Designing a minibinder against a MerR-type HTH protein from Lacticaseibacillus nasuensis

The binder covers a mostly helical surface of its target, an HTH merR-type domain-containing protein from Lacticaseibacillus nasuensis. This surface mixes nonpolar patches with charged side chains and takes in a loop and a short strand.

Target sequence: MDRRFTEKLQDLDLSMGIGETSRVTGASQAQIRYWEKKGIITSFRREDGGNKRFNLNNVATIIFVQTMVEEGYTLAKAAALARQRLAQHDVIKHFIRERLQEYDETGTGVRANLGPLANDPGYDVVATIGEHVTIEKVKRAQEKG

Starting binder, 84 residues in three helices: MSSIERRLKKLIKRLREIAKNPNADSLFSVSFAQALLERIVRDFVEEGLKDEERIEKLLSEYREATAKALRSIREAFLRERRRR

This is the structural model for those sequences.
């Protein structure tokens, strides 16, 4: 595994500096720093000594909190709602990272291949997601040589 | 065109579509695209980093498409607020 490429992909973890984060979210740099100080978002640094970076969860949190505060919610309430929503997203994203091998739109919905069935490894688990969701055990096709 | 390249181009296209027509679920859609990207990157590494320069260029395009989508989502929230 090329260590340099892996580190580059981590830098491209869709993180951005505070300037781009400010432009994307509409929040001022001062506001972003304040919310970081309050623990609402957490930045990180790549490599030795780089500028602060903000990942997609940070950006989504900023947009959500700013919108709620502008609608009259307290900062504390907005942050709590953001944390709850992001916790739900993180569980789903973890599942997606581990299981979703293919995700294709069909005429009536989405077909998602979720990978091998642990206790019957010759089969894949396939979800068809439309008006209703069905889950099927689908025998994996033999690879031809 | 490799499977990695095809999957990345699909994600980029989806992000550009979100940027054109953001809706209430668009932040969620961008978040799911990130999870799919992480799977693509794992597969790319496991396949031996074939066409690395080309794939790095696509990852840069993905990053830009994501930023544009997020800006569009924020602008849509601002428009919604101003109608009230």
């Amino acid at each position: 595994m090329d260590r340099r490429f892996t580190e580059k992909l981590q830098d491209l973890d869709l993180s951005m500096g505070i300037g781009e984060t400010s432009r994307v979210t509409g929040a001022s740099q001062a506001q972003i720093r304040y919310w970081e100080k309050k623990g609402i978002i957490t930045s990180f640094r790549r490599e030795d000594g780089g500028n602060k970076r903000f990942n997609l969860n940070n950006v989504a949190t900023i947009i959500f909190v700013q919108t709620m505060v502008e609608e009259g919610y307290t900062l504390a309430k907005a942050a709590a709602l953001a944390r709850q929503r992001l916790a739900q997203h993180d569980v789903i994203k973890h599942f997606i990272r581990e299981r979703l091998q293919e995700y294709d739109e069909t005429g009536t919905g989405v077909r998602a291949n979720l990978g091998p069935l642990a206790n019957d490894p010759g089969y894949d688990v396939v979800a068809t997601i439309g008006e209703h969701v069905t889950i099927e055990k689908v025998k994996r096709a033999q690879e031809k040589g | 065109m490799s499977s990695i390249e095809r999957r990345l181009k699909k994600l980029i296209k989806r992000l550009r579509e979100i940027a054109k027509n953001p809706n209430a679920d668009s932040l969620f859609s961008v978040s799911f695209a990130q999870a799919l990207l992480e799977r693509i990157v794992r597969d790319f590494v496991e396949e031996g980093l074939k066409d690395e320069e080309r794939i790095e260029k696509l990852l840069s395009e993905y990053r830009e498409a994501t930023a544009k989508a997020l800006r569009s989502i924020r602008e849509a929230f601002l428009r919604e607020r101003r109608r009230r």

All structures and binding effects here are computed, and none is measured. Each trial alters the running best, initially the starting binder, and substitutions always refer to the binder.

Trial 1. The substitutions are p.Arg7Ile and p.Arg39Gln. Arg7, in helix 1, grazes target Gln101, and Arg39, in helix 2, rests against it. With both, the binder is predicted to bind less tightly. No reliable bound arrangement emerges, so the cause is unclear.

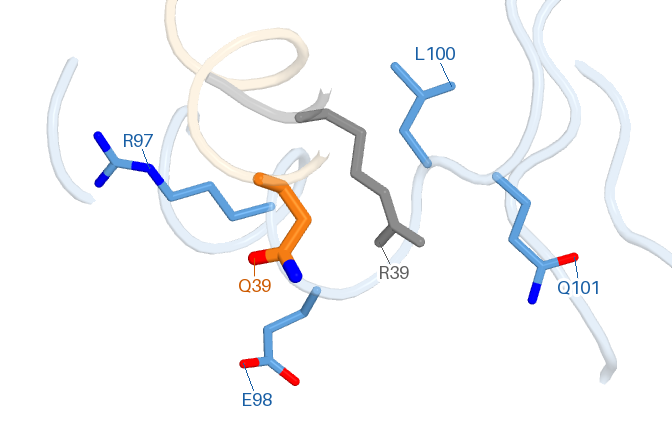
p.Arg39Gln near target Arg97, Glu98, Leu100 and Gln101, with the old side chain gray, the new one orange and target residues blue. These views use one predicted model apiece and draw its polar contacts as dashes; the text counts only contacts that most of the models share.

Trial 2. In helix 2, p.Leu27Ile alters a contact with target Ala60 and Ile63; in helix 3, p.Leu59Met alters one with target Leu12. The variant's modelled hold on the target is unchanged. Ile27 trades target Ile63 for Phe64, and Met59 keeps its partner, suggesting that similar nonpolar side chains can stand in.

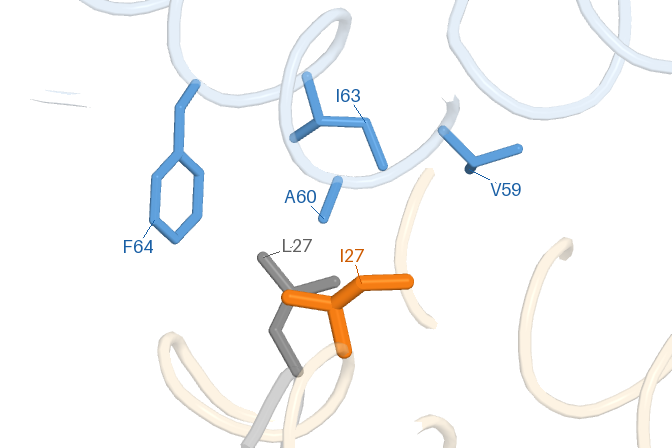
p.Leu27Ile beside target Val59, Ala60, Ile63 and Phe64.

Trial 3. Helix 3 receives p.Leu70Ile and p.Phe77Arg. Leu70 lies on target Val24, Leu56 and Val59, and Phe77 on target Ile63. No effect on affinity is expected. Ile70 retains only Val24, while Arg77 keeps Ile63 and forms a salt bridge to target Glu70. Loss and gain may cancel.

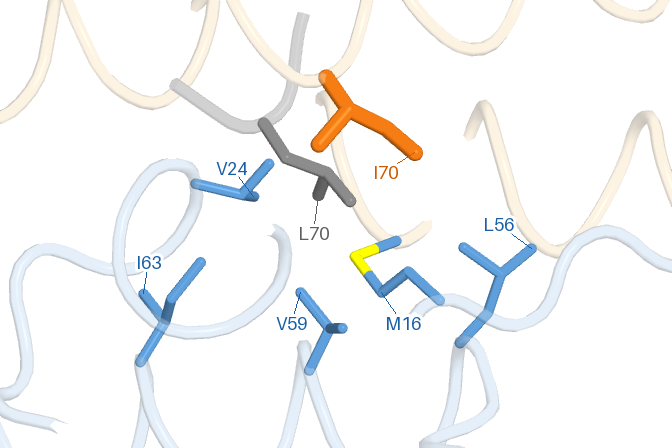
p.Leu70Ile among target Met16, Val24, Leu56, Val59 and Ile63.

Trial 4. In helix 1, p.Lys10Glu reverses a charge paired with target Asp104. With it in place, the binder matches the running best in predicted affinity. Glu10 sits near the like charge of target Glu105, but binder Arg14 gains a hydrogen bond to target Tyr103, perhaps compensating.

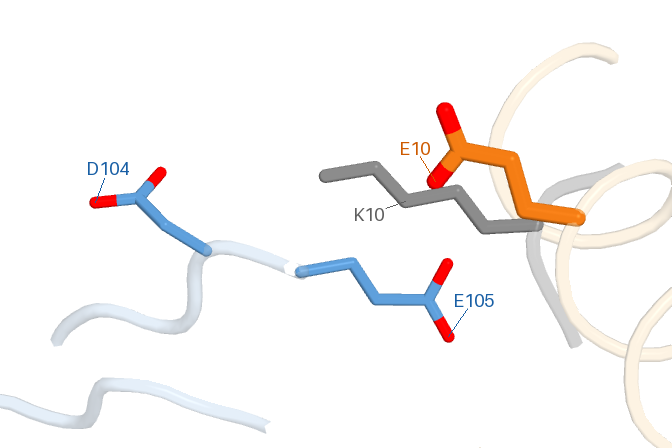
p.Lys10Glu near target Asp104 and Glu105.

Trial 5. In helix 2, p.Leu36Gly removes a side chain touching target Ile96, Leu100 and Tyr103. The variant's computed affinity is similar to that of the running best. Gly36 merely brushes Ile96, and the contacts do not explain why this costs so little.

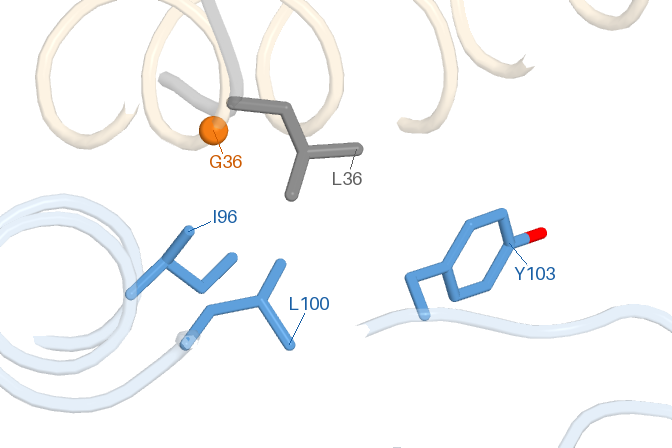
p.Leu36Gly opposite target Ile96, Leu100 and Tyr103.

Trial 6. Helix 3 receives p.Tyr62Leu and p.Leu70Arg, where Tyr62 touches target Leu14 and Leu70 covers target Val24, Leu56 and Val59. With these, the binder is predicted to bind far less tightly. Its placement is uncertain. Burying a charge in a nonpolar patch is a plausible cause, though Leu62 may contribute.

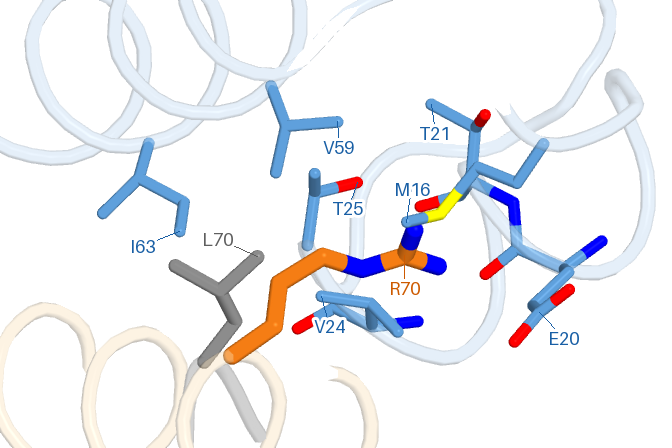
p.Leu70Arg laid onto the earlier design's pose, near target Met16, Glu20, Val24, Val59 and Ile63.

Trial 7. Next, p.Leu59Phe enlarges the helix 3 residue resting on target Leu12. In this variant, the predicted hold is unchanged. Phe59 meets the same leucine, as methionine did, so extra bulk apparently finds little more to grip.

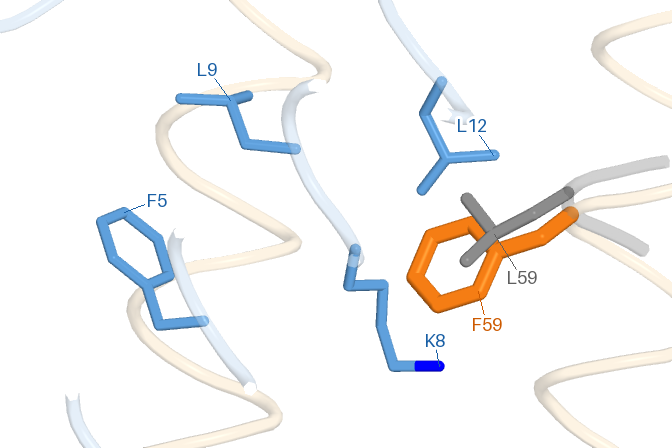
p.Leu59Phe beside target Phe5, Lys8, Leu9 and Leu12.

Trial 8. Here p.Gln34Ser shortens a helix 2 residue touching target Leu14 and Leu56, and p.Leu70Trp enlarges the one on target Val24, Leu56 and Val59. The expected effect on affinity is detrimental. The model settles on no dependable complex; tryptophan may be too large, or the glutamine may be missed.

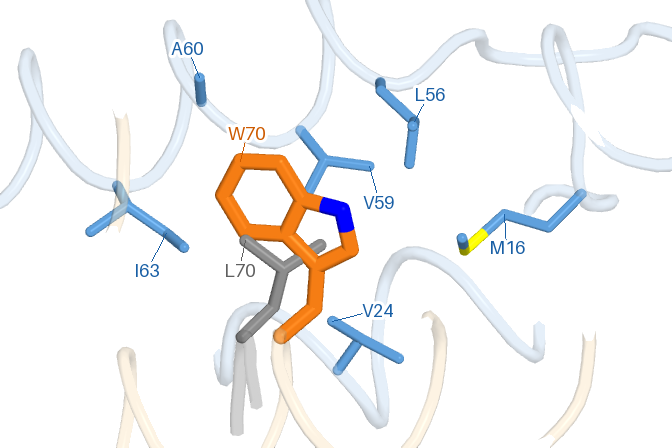
p.Leu70Trp among target Met16, Val24, Leu56, Val59, Ala60 and Ile63.

Trial 9. Helix 2 receives p.Ala35Ser and p.Glu38Asp. Ala35 nestles against target Lys93 and Ile96, and Glu38 forms a salt bridge with target Arg97. With both in place, the binder is predicted to underperform the running best. New contacts cannot be assigned reliably. Serine may be too polar, or aspartate too short.

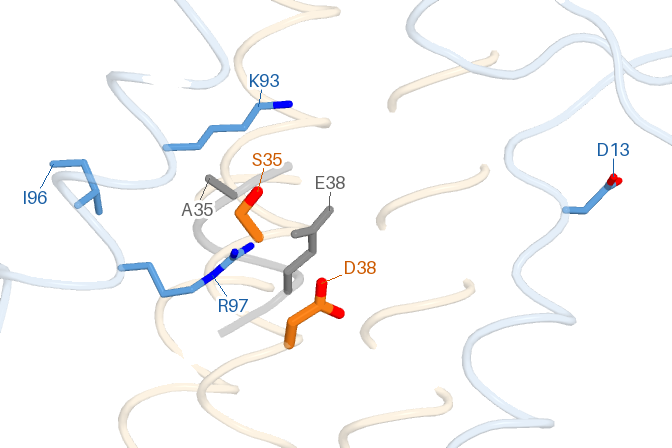
p.Ala35Ser and p.Glu38Asp with target Asp13, Lys93, Ile96 and Arg97.

Trial 10. Now p.Tyr62Trp changes the ring on target Leu14, and p.Arg84Met replaces the terminal residue paired with target Glu71. Computed affinity is similar to that of the running best. Trp62 keeps Leu14, while Met84 has no lasting partner, suggesting that the terminal salt bridge is dispensable.

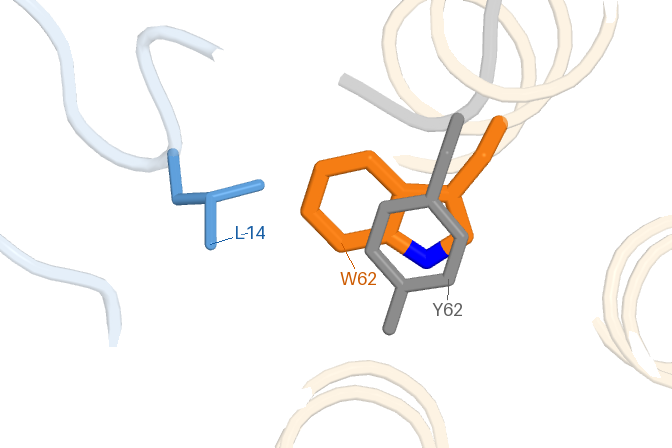
p.Tyr62Trp against target Leu14.

Trial 11. A single substitution, p.Leu70Phe, changes the residue on target Val24, Leu56 and Val59. With it, the binder is predicted to bind far more tightly. Phe70 keeps those partners and adds target Ala60 and Ile63, so its flat ring probably fills the nonpolar patch more completely. This becomes the running best.

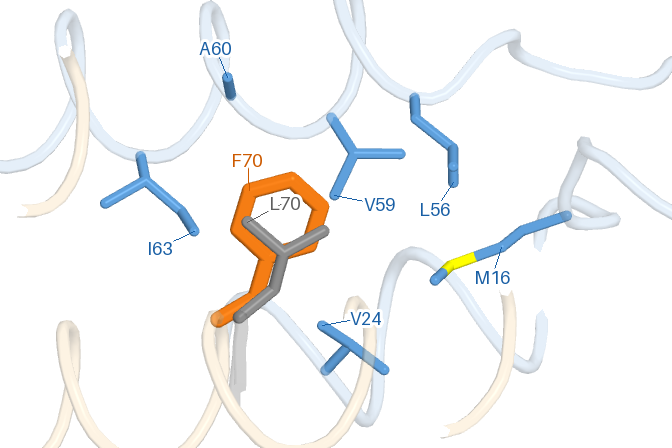
p.Leu70Phe among target Met16, Val24, Leu56, Val59, Ala60 and Ile63.

Trial 12. Further along helix 3, p.Phe77Leu replaces a ring now touching target Ile63 and Thr67. The variant's modelled hold is weaker. Leu77 hardly reaches either. Since arginine kept Ile63 in trial 3, reach may matter more than aromatic character.

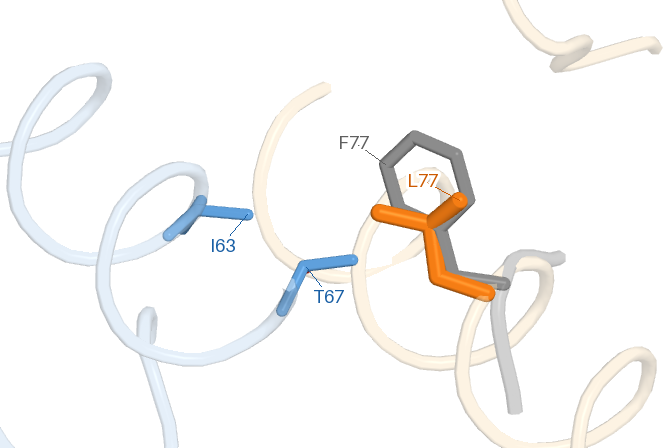
p.Phe77Leu near target Ile63 and Thr67.

Trial 13. Two charges are neutralized by p.Glu17Gln and p.Glu46Gln. Glu17, in helix 1, has no regular partner; Glu46, in helix 2, touches target Met1. No effect on affinity is expected. Both glutamines behave like their predecessors, so neither charge seems important.

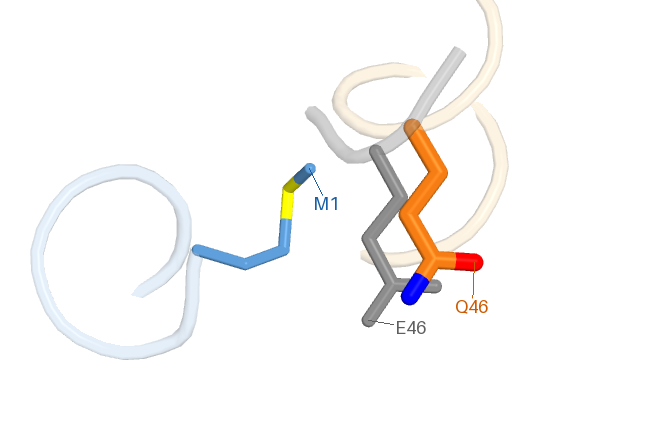
p.Glu46Gln beside target Met1.

Trial 14. Here p.Arg14Leu changes a helix 1 residue without a stable target contact, and p.Phe70Trp enlarges the ring on target Val24, Leu56, Val59, Ala60 and Ile63. With both in place, the binder falls far below the running best in predicted affinity. Trp70 loses target Leu56, binder Phe77 leaves target Ile63, and binder Arg74 loses its salt bridge to target Glu70. An oversized ring may displace helix 3, consistent with trial 8, although neither trial isolates tryptophan.

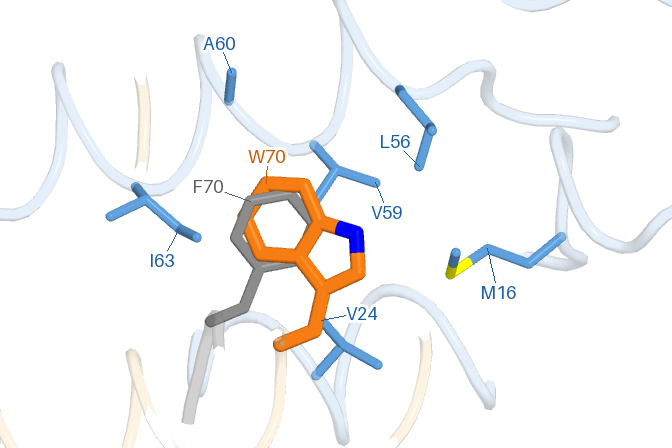
p.Phe70Trp among target Met16, Val24, Leu56, Val59, Ala60 and Ile63.

Trial 15. The pair p.Ala35Ile and p.Ser60Tyr enlarges two small residues. Ala35 touches target Lys93 and Ile96, and Ser60, in helix 3, hydrogen-bonds to target Asp13. Computed affinity is lower than that of the running best. Ile35 keeps only Lys93, and Tyr60 finds no consistent partner. Crowding or the lost hydrogen bond could be responsible.

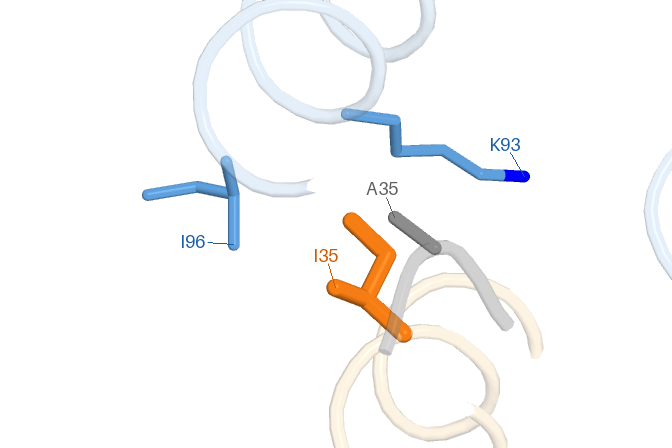
p.Ala35Ile facing target Lys93 and Ile96.

Trial 16. In helix 3, p.Arg63His replaces a residue that touches target Leu14 and forms salt bridges with target Asp13 and Glu20. With it, the binder is predicted to bind just as tightly. His63 hydrogen-bonds to Glu20 and lies against it, which apparently suffices.

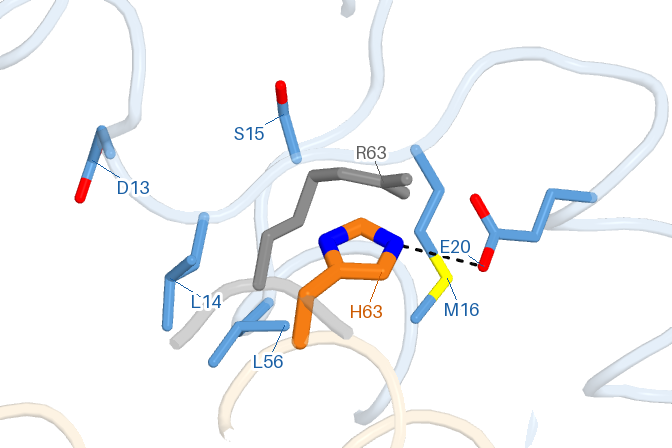
p.Arg63His near target Asp13, Leu14, Ser15 and Glu20.

Trial 17. Next come p.Glu17Arg and p.Leu27Phe. Glu17 has no regular partner, while Leu27 lies on target Ala60, Ile63 and Phe64. The variant's modelled hold is much weaker. Arg17 gains a salt bridge to target Glu105, but Phe27 retains only Ala60. The ring probably fits poorly where leucine and isoleucine fit, though Arg17 may share the responsibility.

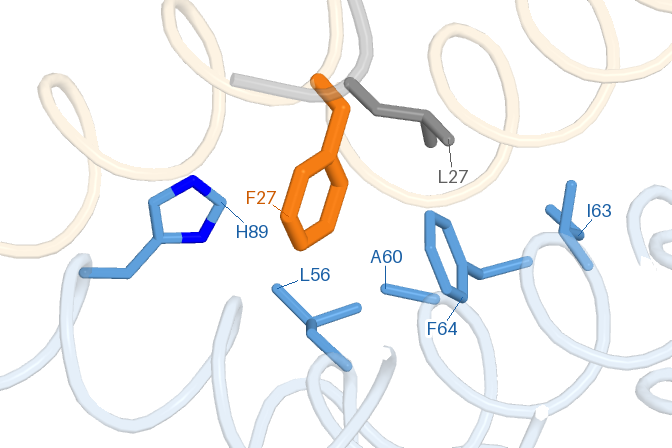
p.Leu27Phe near target Leu56, Ala60, Ile63, Phe64 and His89.

Trial 18. In helix 2, p.Arg42Ala truncates a side chain lying on target Phe5. The expected effect on affinity is detrimental. Ala42 loses that contact, and helix 3 loses contacts with target Leu12, Asp13 and Leu14. The long arginine may steady this end of the interface.

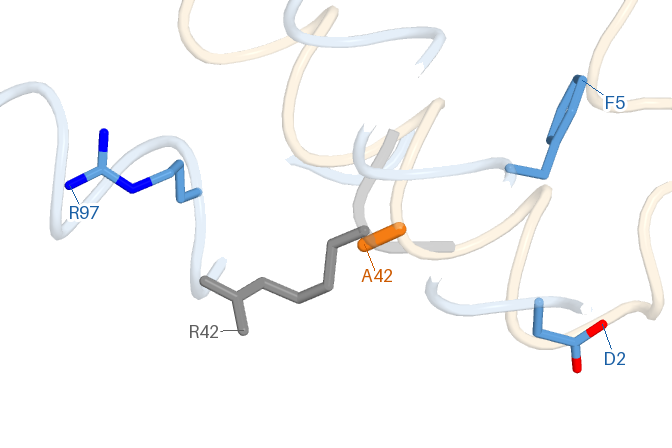
p.Arg42Ala near target Asp2, Phe5 and Arg97.

Trial 19. Helix 1 receives p.Ser3Arg and p.Arg7Met, where Ser3 only grazes target Glu102 and Arg7 target Gln101. With both in place, the binder is predicted to outperform the running best. Arg3 hydrogen-bonds to the Gln101 backbone and lies on Glu102, Met7 covers target Glu102 and Tyr103, and binder Lys10 gains a salt bridge to Glu102. The pair probably seats helix 1 more closely on the strand, though their shares cannot be separated. Both are carried forward.

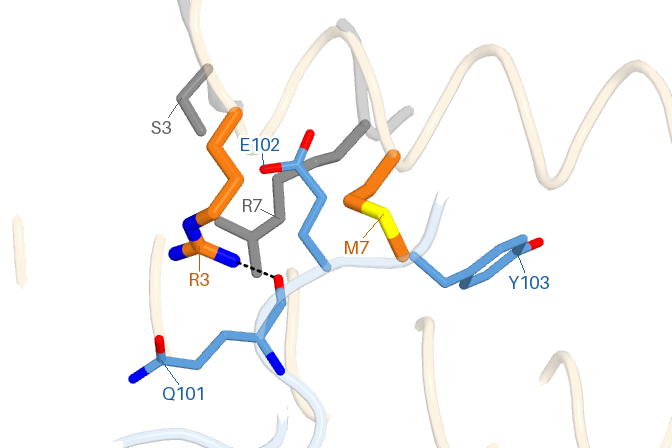
p.Ser3Arg and p.Arg7Met against target Gln101, Glu102 and Tyr103.

The best design overall carries p.Ser3Arg, p.Arg7Met and p.Leu70Phe, and its predicted affinity is far above that of the starting binder.

Final sequence: MSRIERMLKKLIKRLREIAKNPNADSLFSVSFAQALLERIVRDFVEEGLKDEERIEKLLSEYREATAKAFRSIREAFLRERRRR

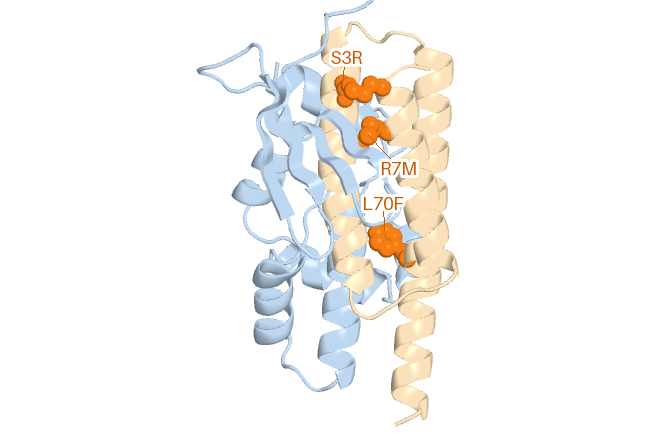
The final complex, with the target pale blue, the binder pale orange and side chains that differ from the start as orange spheres.

The predictions favor, above all, a well-fitted ring on the nonpolar patch formed by target Met16, Val24, Leu56, Val59, Ala60 and Ile63. Phenylalanine at binder position 70 serves best, while variants with tryptophan or arginine there fare poorly. Nearby, they favor an aliphatic residue at binder position 27 and a side chain at 77 long enough to reach target Ile63.

Elsewhere they favor binder Arg3 and Met7 together on the target strand from Gln101 to Tyr103, and binder Arg42 on target Phe5. On evidence from paired substitutions only, they also favor keeping binder Gln34, Ala35, Glu38, Arg39 and Ser60. Binder positions 10, 36, 46, 59, 63 and 84 tolerate the changes tried. The main things to avoid appear to be oversized or charged side chains in the central patch, and shortening the residues that reach target Phe5 and Ile63.